# Nanobody design against nitrogen regulatory protein P-II

The target is nitrogen regulatory protein P-II from Alphaproteobacteria.

Target sequence: MITTFRRQKIEILVDAPLVRRVAAAAAGVGIVHYTLVPTLGGVGARGAWSDDQVTGAEAKVLFVAVTGEEKAEALATALAPLLDSHGLMLMIGPVEVVRGEKF

Starting nanobody, numbered sequentially along the chain: QVQLVESGGGLVQPGGSLRLSCAASGSDFRVIIMGWYRQAPGEQRESVASMTDSGTTNYADSVKGRFTISRDNAKNTVALQMNSLKPEDTAVYYCHAFAFVGDDGDAYWGQGTQVTVSS

Predicted complex (target, then binder):
């Protein structure tokens, strides 16, 4: 029998130059373990993006973390001013993890 | 920019108490999150406690029930009341903030204050 623990998965799609700002906010609420996933490209409300852009400014990175409910809410609150001004996509959802002490 | 200045560290016996304080200063800034990290020799820096400007707190499991974070948003100060101190709490404690200067949000760190819990 595998025991699982309920946590919150945070996924933030953000322009590559702004990843450090997301990481800074995460550190502010004690989220220090995360993964950065490069994206090949996509289509959003503002149009398409791709990782083949010469400048890299329009490339997007997915910030992924698993944490507790209070830290996830605190991060979302801290990033709220950036959601409209910088076009972040913030997704939070429940997830079951196997080794809960690590999250 | 934003500068963070800590105070209140020192040497204390096991079971004792200390209160750390930190003040943020600068021009045209707004602090969203304030809190404390600590780092013991040979260890990674770890989050101890944080508080948002709306009052939401987070604590490391190892300090829950013993440490209390408080914040004065008008003065941009944060304090950490540390009770029932243990030798394992010995570390350099760093004030930490996530703040906006204009539209630019970033992290700011203090220089650290030593806390030593020893008989």
């Amino acid at each position: 029998m595998i025991t699982t623990f309920r946590r919150q998965k945070i996924e933030i799609l953000v322009d590559a130059p702004l990843v450090r700002r997301v990481a800074a906010a995460a550190a502010g609420v004690g989220i220090v373990h995360y993964t950065l996933v490069p994206t090949l490209g996509g289509v959003g409300a503002r149009g398409a993006w791709s990782d083949d852009q010469v400048t890299g400014a329009e490339a997007k990175v997915l910030f992924v973390a698993v944490t507790g409910e209070e830290k996830a809410e605190a991060l979302a609150t801290a990033l709220a001013p950036l959601l409209d001004s910088h076009g972040l996509m913030l997704m939070i959802g429940p997830v079951e993890v196997v080794r809960g002490e690590k999250f | 920019q934003v500068q963070l200045v800590e105070s209140g560290g020192g040497l204390v016996q096991p079971g004792g108490s200390l209160r750390l304080s930190c003040a943020a200063s600068g021009s045209d800034f707004r602090v969203i999150i304030m809190g404390w990290y600590r780092q013991a020799p040979g260890e990674q820096r770890e989050s101890v406690a944080s508080m948002t400007d709306s009052g939401t707190t987070n604590y490391a499991d190892s300090v829950k029930g013993r440490f209390t974070i408080s914040r004065d948003n008008a003065k941009n100060t944060v304090a950490l009341q540390m009770n029932s101190l243990k030798p394992e709490d010995t570390a350099v404690y760093y004030c930490h903030a996530f703040a906006f200067v204009g539209d630019d949000g970033d992290a700011y760190w203090g220089q650290g204050t030593q806390v030593t819990v020893s008989s």

All structures and outcomes here are computed predictions, and none is confirmed by experiment.

## CDR1 and the aromatic residues of CDR3

The first round tries I33M, and the model output is impaired binding to the target. In the starting design, I33 of CDR1 rests against target G28, V29 and A78. With methionine there, the binder cannot be placed reliably. These small target residues probably allow a close approach that leaves little room for a longer side chain. The starting design remains the running best.

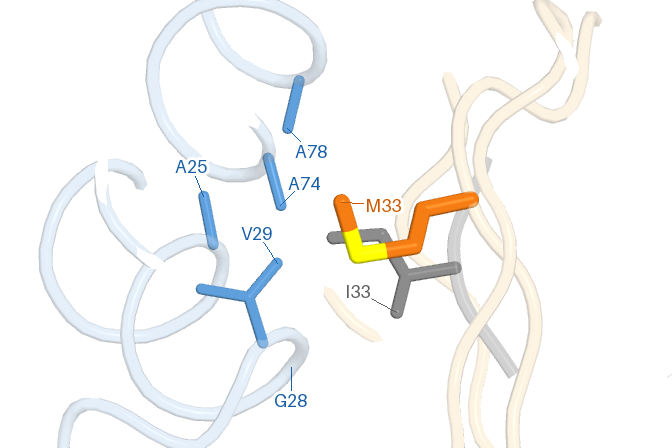
I33M beside target G28, V29 and A78, with the old side chain in gray, the new one in orange and target residues in blue. Each close-up shows one of several predicted models, with close polar atoms joined by dashes; a bond that most other predictions lack is treated as absent in the text.

In round 2, F98Y is predicted to be affinity-reducing. F98, in CDR3, lays its ring over A24 and A25 on a target helix, while the tyrosine variant has no well-defined binding position. Tyrosine adds only a hydroxyl, which may be hard to accommodate on a nonpolar patch whose alanine side chains offer no hydrogen bond.

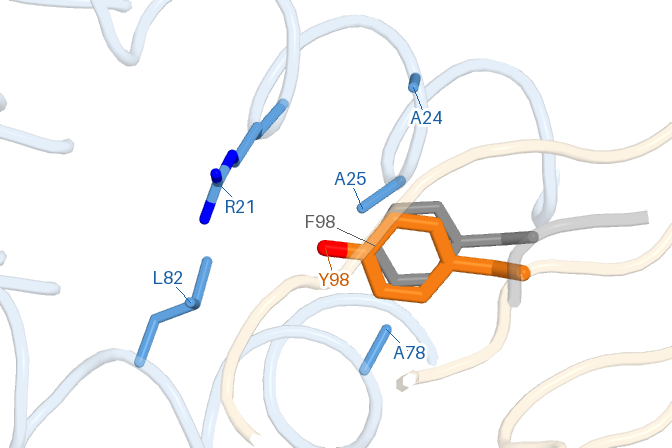
F98Y with target R21, A24, A25, A78 and L82.

Round 3 pairs F100V with D104A, a combination that impairs modelled binding. In the running best, CDR3 uses F100 to cover target P81 and L82, and D104 to form a salt bridge with target R21. The variant's placement is uncertain. Shrinking the hydrophobic side chain and removing the charge are both plausible costs, and this round cannot separate them.

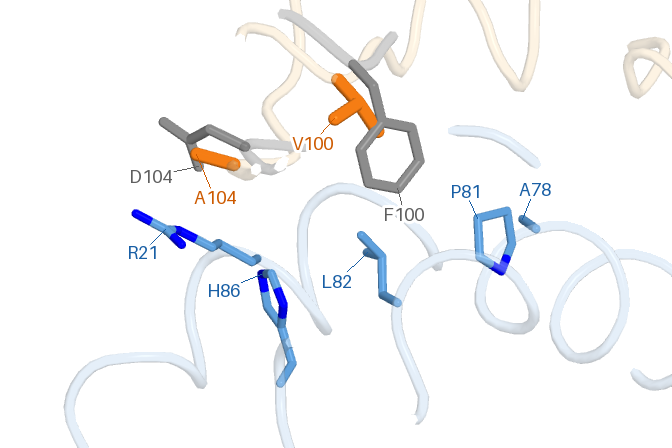
F100V and D104A near target R21, P81, L82 and H86.

The R30K variant of round 4 keeps about the same predicted affinity. R30 in CDR1 only grazes target P81, and the lysine makes no lasting contact. Exchanging one positive side chain for another at the rim seems to matter little, and the change is not carried forward.

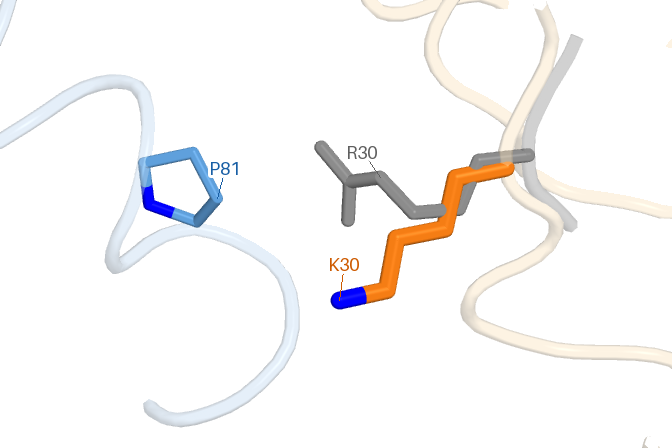
R30K next to target P81.

## CDR3 at the target's arginine pair

Round 5 combines R30W, G105M and D106M, which together weaken predicted affinity. Before the changes, binder R30 lies at the rim, the backbone of G105 hydrogen-bonds to target R21, and D106 forms salt bridges with target R20 and R21. Afterwards the model finds no dependable arrangement. Losing the acid is a likely cost, though the added bulk at positions 30 and 105 may contribute.

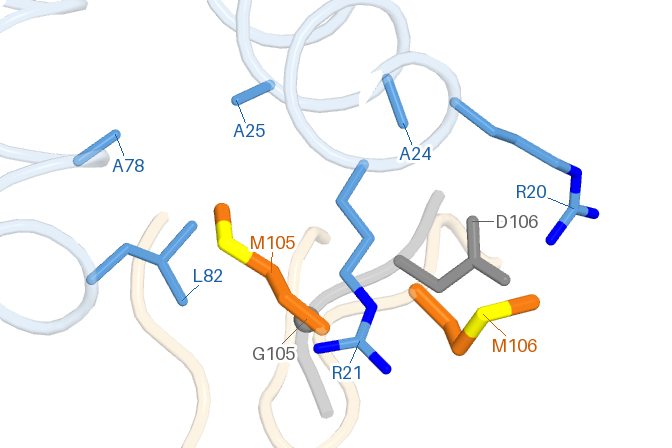
G105M and D106M with target R20, R21, A24 and L82.

For D106S alone, in round 6, the model returns impaired binding. The aspartate pairs with target R20 and R21, whereas the serine variant cannot be docked with confidence. Serine is polar but short and uncharged, so the result suggests that these arginines call for a negative charge at binder position 106.

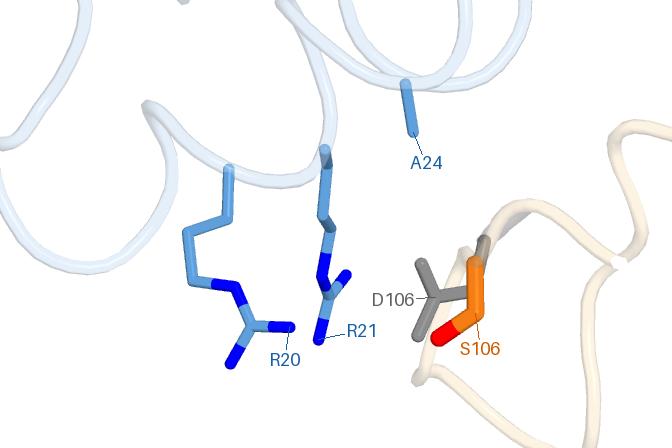
D106S facing target R20, R21 and A24.

## CDR2 and CDR1 along the helix

Round 7 tries T56S, which is computed to be affinity-reducing. T56 in CDR2 only brushes target E70 and A74, yet the serine variant has no settled position on the target. Such light contacts do not explain the loss.

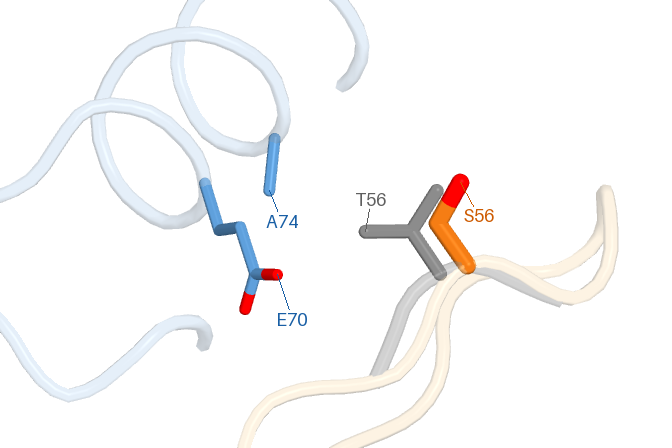
T56S beside target E70 and A74.

Round 8 brings I32L together with T56K, and the pair impairs predicted binding. Binder I32 sits against target A78, and T56 lies at the edge of target E70 and A74. A lysine might seem to suit the nearby glutamate, but no trustworthy complex emerges to show such a pairing. Neither change can be blamed alone, and the starting design is still the running best.

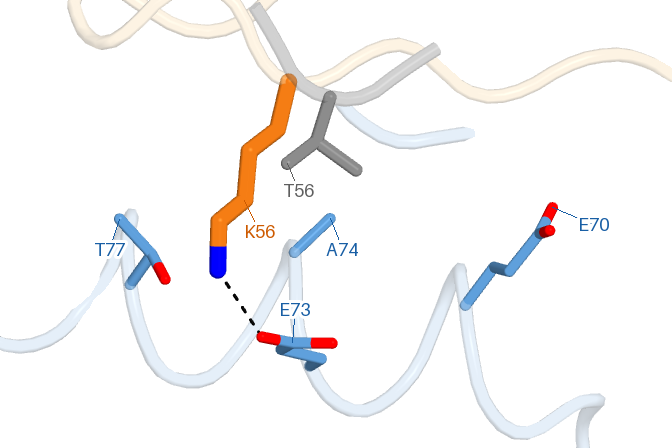
T56K with target E70, E73, A74 and T77.

## The loops over the alanine-rich surface

In round 9, the variant carrying V31I, I32L and A107L gains a great deal of predicted affinity. Position 31 in CDR1 makes no steady contact with either side chain. Its neighbor at 32 shifts from target A78 to L82. In CDR3, A107 touches only target A24, while L107 reaches both A24 and A27. Alanines leave a helix face open and nonpolar, and leucine plausibly covers more of it.

Elsewhere, binder T56 settles against target A74, K64 forms a salt bridge with target E70, and H96 hydrogen-bonds to the backbone of target G28. Binder F100 loses its contact with target P81. This round alone does not show which change is responsible, and all three pass into the new running best.

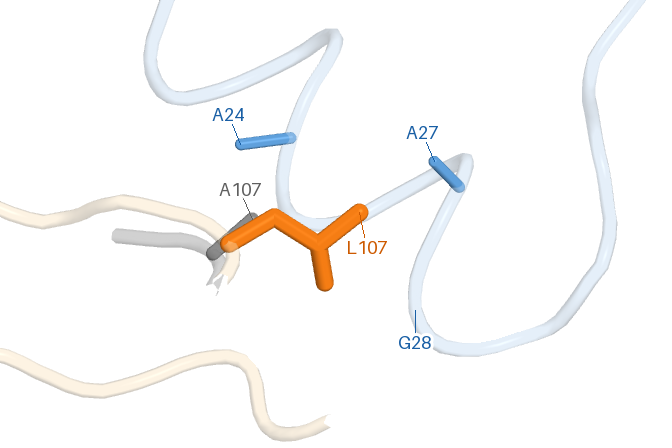
A107L over target A24, A27 and G28.

Round 10 applies T57R and L107W, which greatly weaken predicted affinity. T57 in CDR2 has only a glancing contact with target E70, while L107 spans target A24 and A27. The variant cannot be positioned with any certainty. Tryptophan may be too large to fit against this helix, although the new arginine could share the blame.

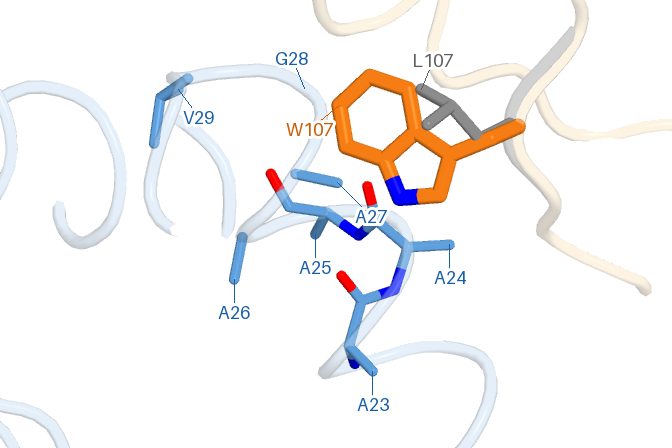
L107W, laid onto the earlier design's pose, with target A23 through V29.

Round 11 makes the single reversion L107A, and the model output is severely impaired binding. The leucine that covers target A24 and A27 shrinks to a methyl group, and no reliable complex remains. Because binder I31 and L32 are still present, this shows that the gain of round 9 depends on L107, probably through its longer nonpolar reach.

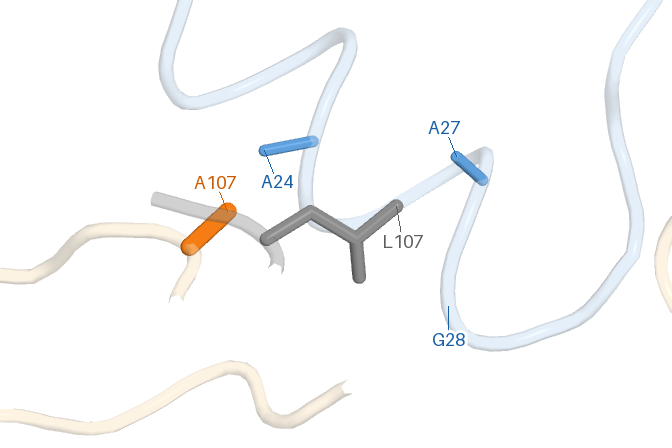
L107A beside target A24, A27 and G28.

In round 12, I33L with F98K is predicted to be strongly affinity-reducing. In the running best, I33 contacts target A25, G28, V29 and A78, and F98 lies over target A24 and A25. The variant's binding mode is unresolved. Lysine would bring a charge onto a nonpolar patch, and leucine branches differently from isoleucine in what looks like a tight space. Either could disrupt the fit.

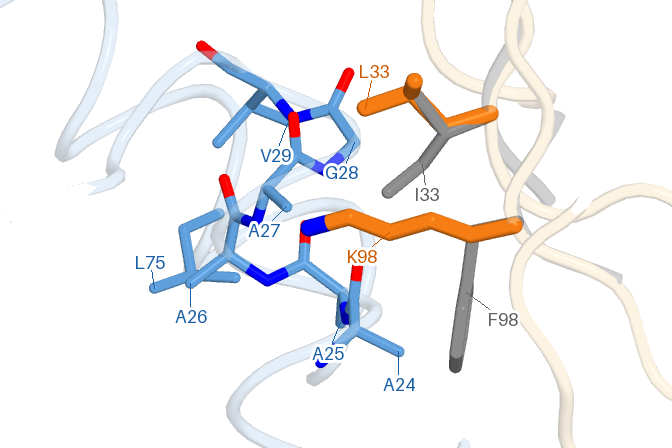
F98K and I33L, laid onto the earlier design's pose, near target A24, A25, G28 and V29.

Round 13 tests L107R, which sharply impairs modelled binding. Leucine's contacts with target A24 and A27 give way to a complex the model cannot define. Arginine has ample length, so reach alone appears insufficient: its charged tip is a poor partner for alanine methyl groups.

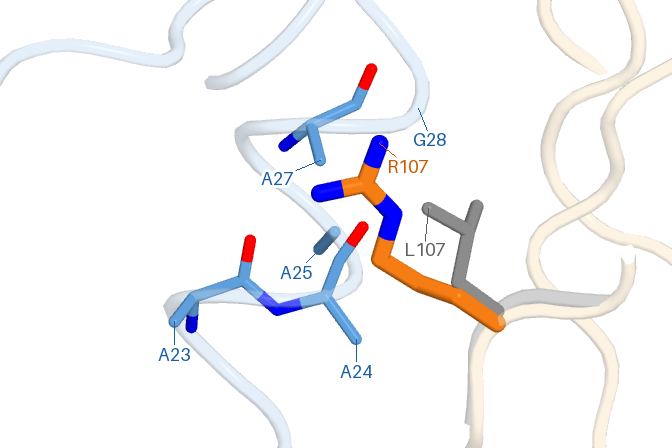
L107R, laid onto the earlier design's pose, with target A24, A27 and G28.

The round 14 variant, with R30Y, F98P and F100S, loses much of its predicted affinity. Binder R30 is marginal at target P81, but F98 covers target A24 and A25, and F100 now meets target L82 and H86. No convincing placement survives the changes. Removing both rings probably strips away much of the hydrophobic contact, and proline may also distort CDR3, though the individual effects are not separated.

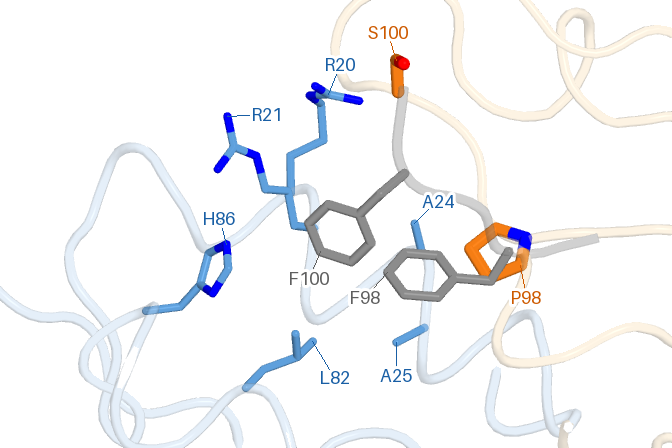
F100S and F98P, laid onto the earlier design's pose, with target A24, A25, L82 and H86.

Round 15 makes the change I33V, which improves predicted affinity for the target. Isoleucine contacts target A25, G28, V29 and A78, while valine, one carbon smaller, keeps only V29. Binder F98 gains contact with target A78 and F100 regains target P81. In exchange, binder T56 leaves target A74, and the salt bridge from K64 to target E70 is lost.

A smaller residue at 33 may let the CDR3 rings settle closer, which would also fit the loss seen with the longer methionine. V33 joins the running best.

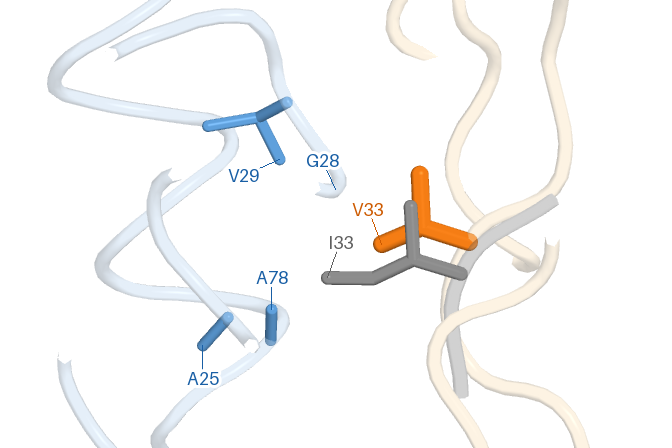
I33V among target A25, G28, V29 and A78.

## CDR2 and the contacts across both helices

For S50P, F98Y and L107R together, in round 16, the model returns heavily impaired binding. S50 in CDR2 skims target G28 and V29, F98 contacts target A24, A25 and A78, and L107 covers target A24 and A27. The variant has no dependable pose. F98Y and L107R are each unfavorable alone in earlier rounds, consistent with a surface that suits nonpolar groups. The proline's own effect is unknown.

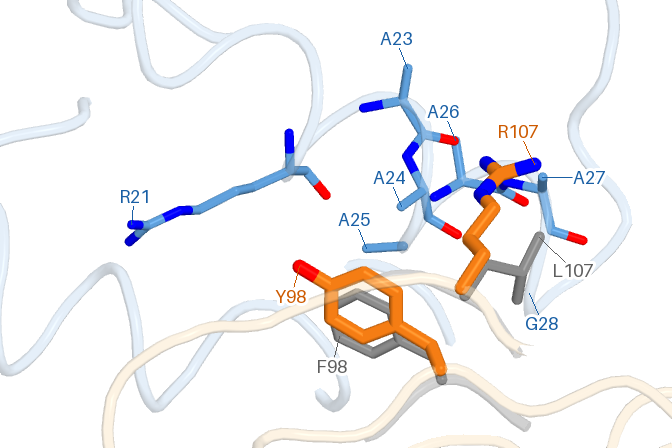
L107R and F98Y, laid onto the earlier design's pose, near target R21, A24, A25 and A27.

In round 17, L32I with G105V is computed to be affinity-enhancing. Binder L32, by now against target A78 and P81, returns to an isoleucine that contacts A78 alone. G105 has only slight contact with target R20 and R21 at this stage. V105 makes a backbone hydrogen bond to target R21 and nestles against R21 and L82.

Binder S47, T52 and T56 also gain contacts with target G30, T77 and A74 respectively, while binder D103 loses a backbone hydrogen bond to target R21. Valine may fill space beside the arginine's nonpolar stem and stiffen the loop, but neither change is tested alone. Both enter the running best.

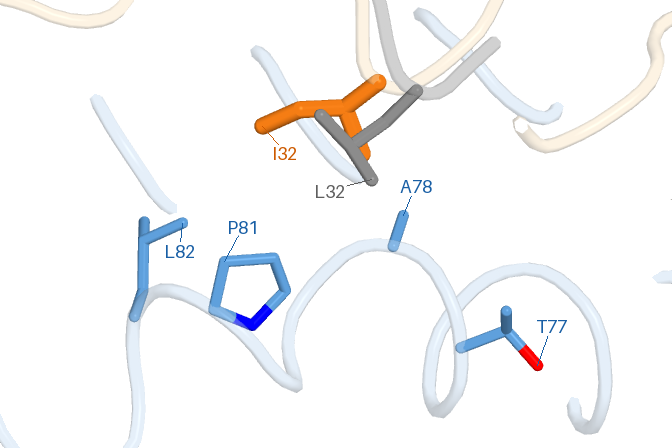
L32I with target T77, A78, P81 and L82.

Round 18 combines V33I, T52N and L107A, which weaken predicted affinity by a wide margin. In the running best, V33 touches target V29, T52 in CDR2 lies against target A74 and T77, and L107 covers target A24 and A27. The model cannot place the variant reliably. Two of the changes undo substitutions favored earlier and may account for the loss, so little can be concluded about T52N.

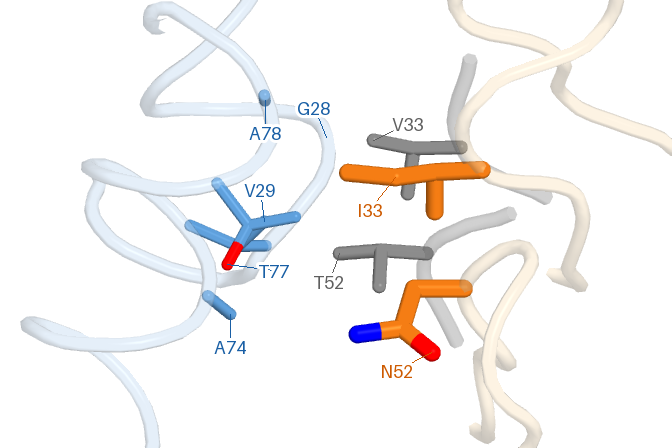
V33I and T52N near target G28, V29, A74, T77 and A78.

## The interface as a whole

The best design overall is the one from round 17. It differs from the start by V31I, I33V, G105V and A107L, has a confidently modelled interface, and is predicted to bind far better.

Final sequence: QVQLVESGGGLVQPGGSLRLSCAASGSDFRIIVMGWYRQAPGEQRESVASMTDSGTTNYADSVKGRFTISRDNAKNTVALQMNSLKPEDTAVYYCHAFAFVGDDVDLYWGQGTQVTVSS

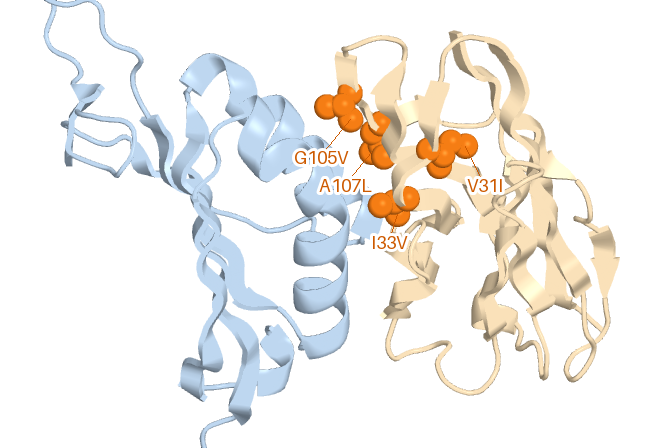
The whole final complex, with the target in pale blue, the binder in pale orange and the side chains that differ from the start as orange spheres.

The predictions favor a binder that covers the target's alanine-rich helices with nonpolar side chains of closely matched size. Leucine at 107, over target A24 and A27, and valine at 33, against target V29, are both supported by single changes. Phenylalanine is favored at 98, where it meets target A24, A25 and L82. Binder F100, I32 and V105 extend this cover over target P81, A78 and L82, although the evidence for them comes from combined changes.

Around that center, the predictions favor keeping acids opposite the target's arginines, with binder D106 at R20 and, less directly tested, D104 at R21. In the final model, binder K64 also pairs with target E70, and T52 and T56 lie along the helix around target A74. Binder Y37, H96 and N58 hydrogen-bond to the backbone of target A27, G28 and V29 respectively, though no round varies them.

The predictions argue against alanine or arginine at 107, methionine at 33, a hydroxyl on the ring at 98, and serine at 56 or 106. Tryptophan at 107, lysine or proline at 98, and small residues at 100 appear only in unfavorable combinations, so they call for caution. Overall, the modelled preference is for a snug hydrophobic center, with charges kept at the edges where the target offers partners for them.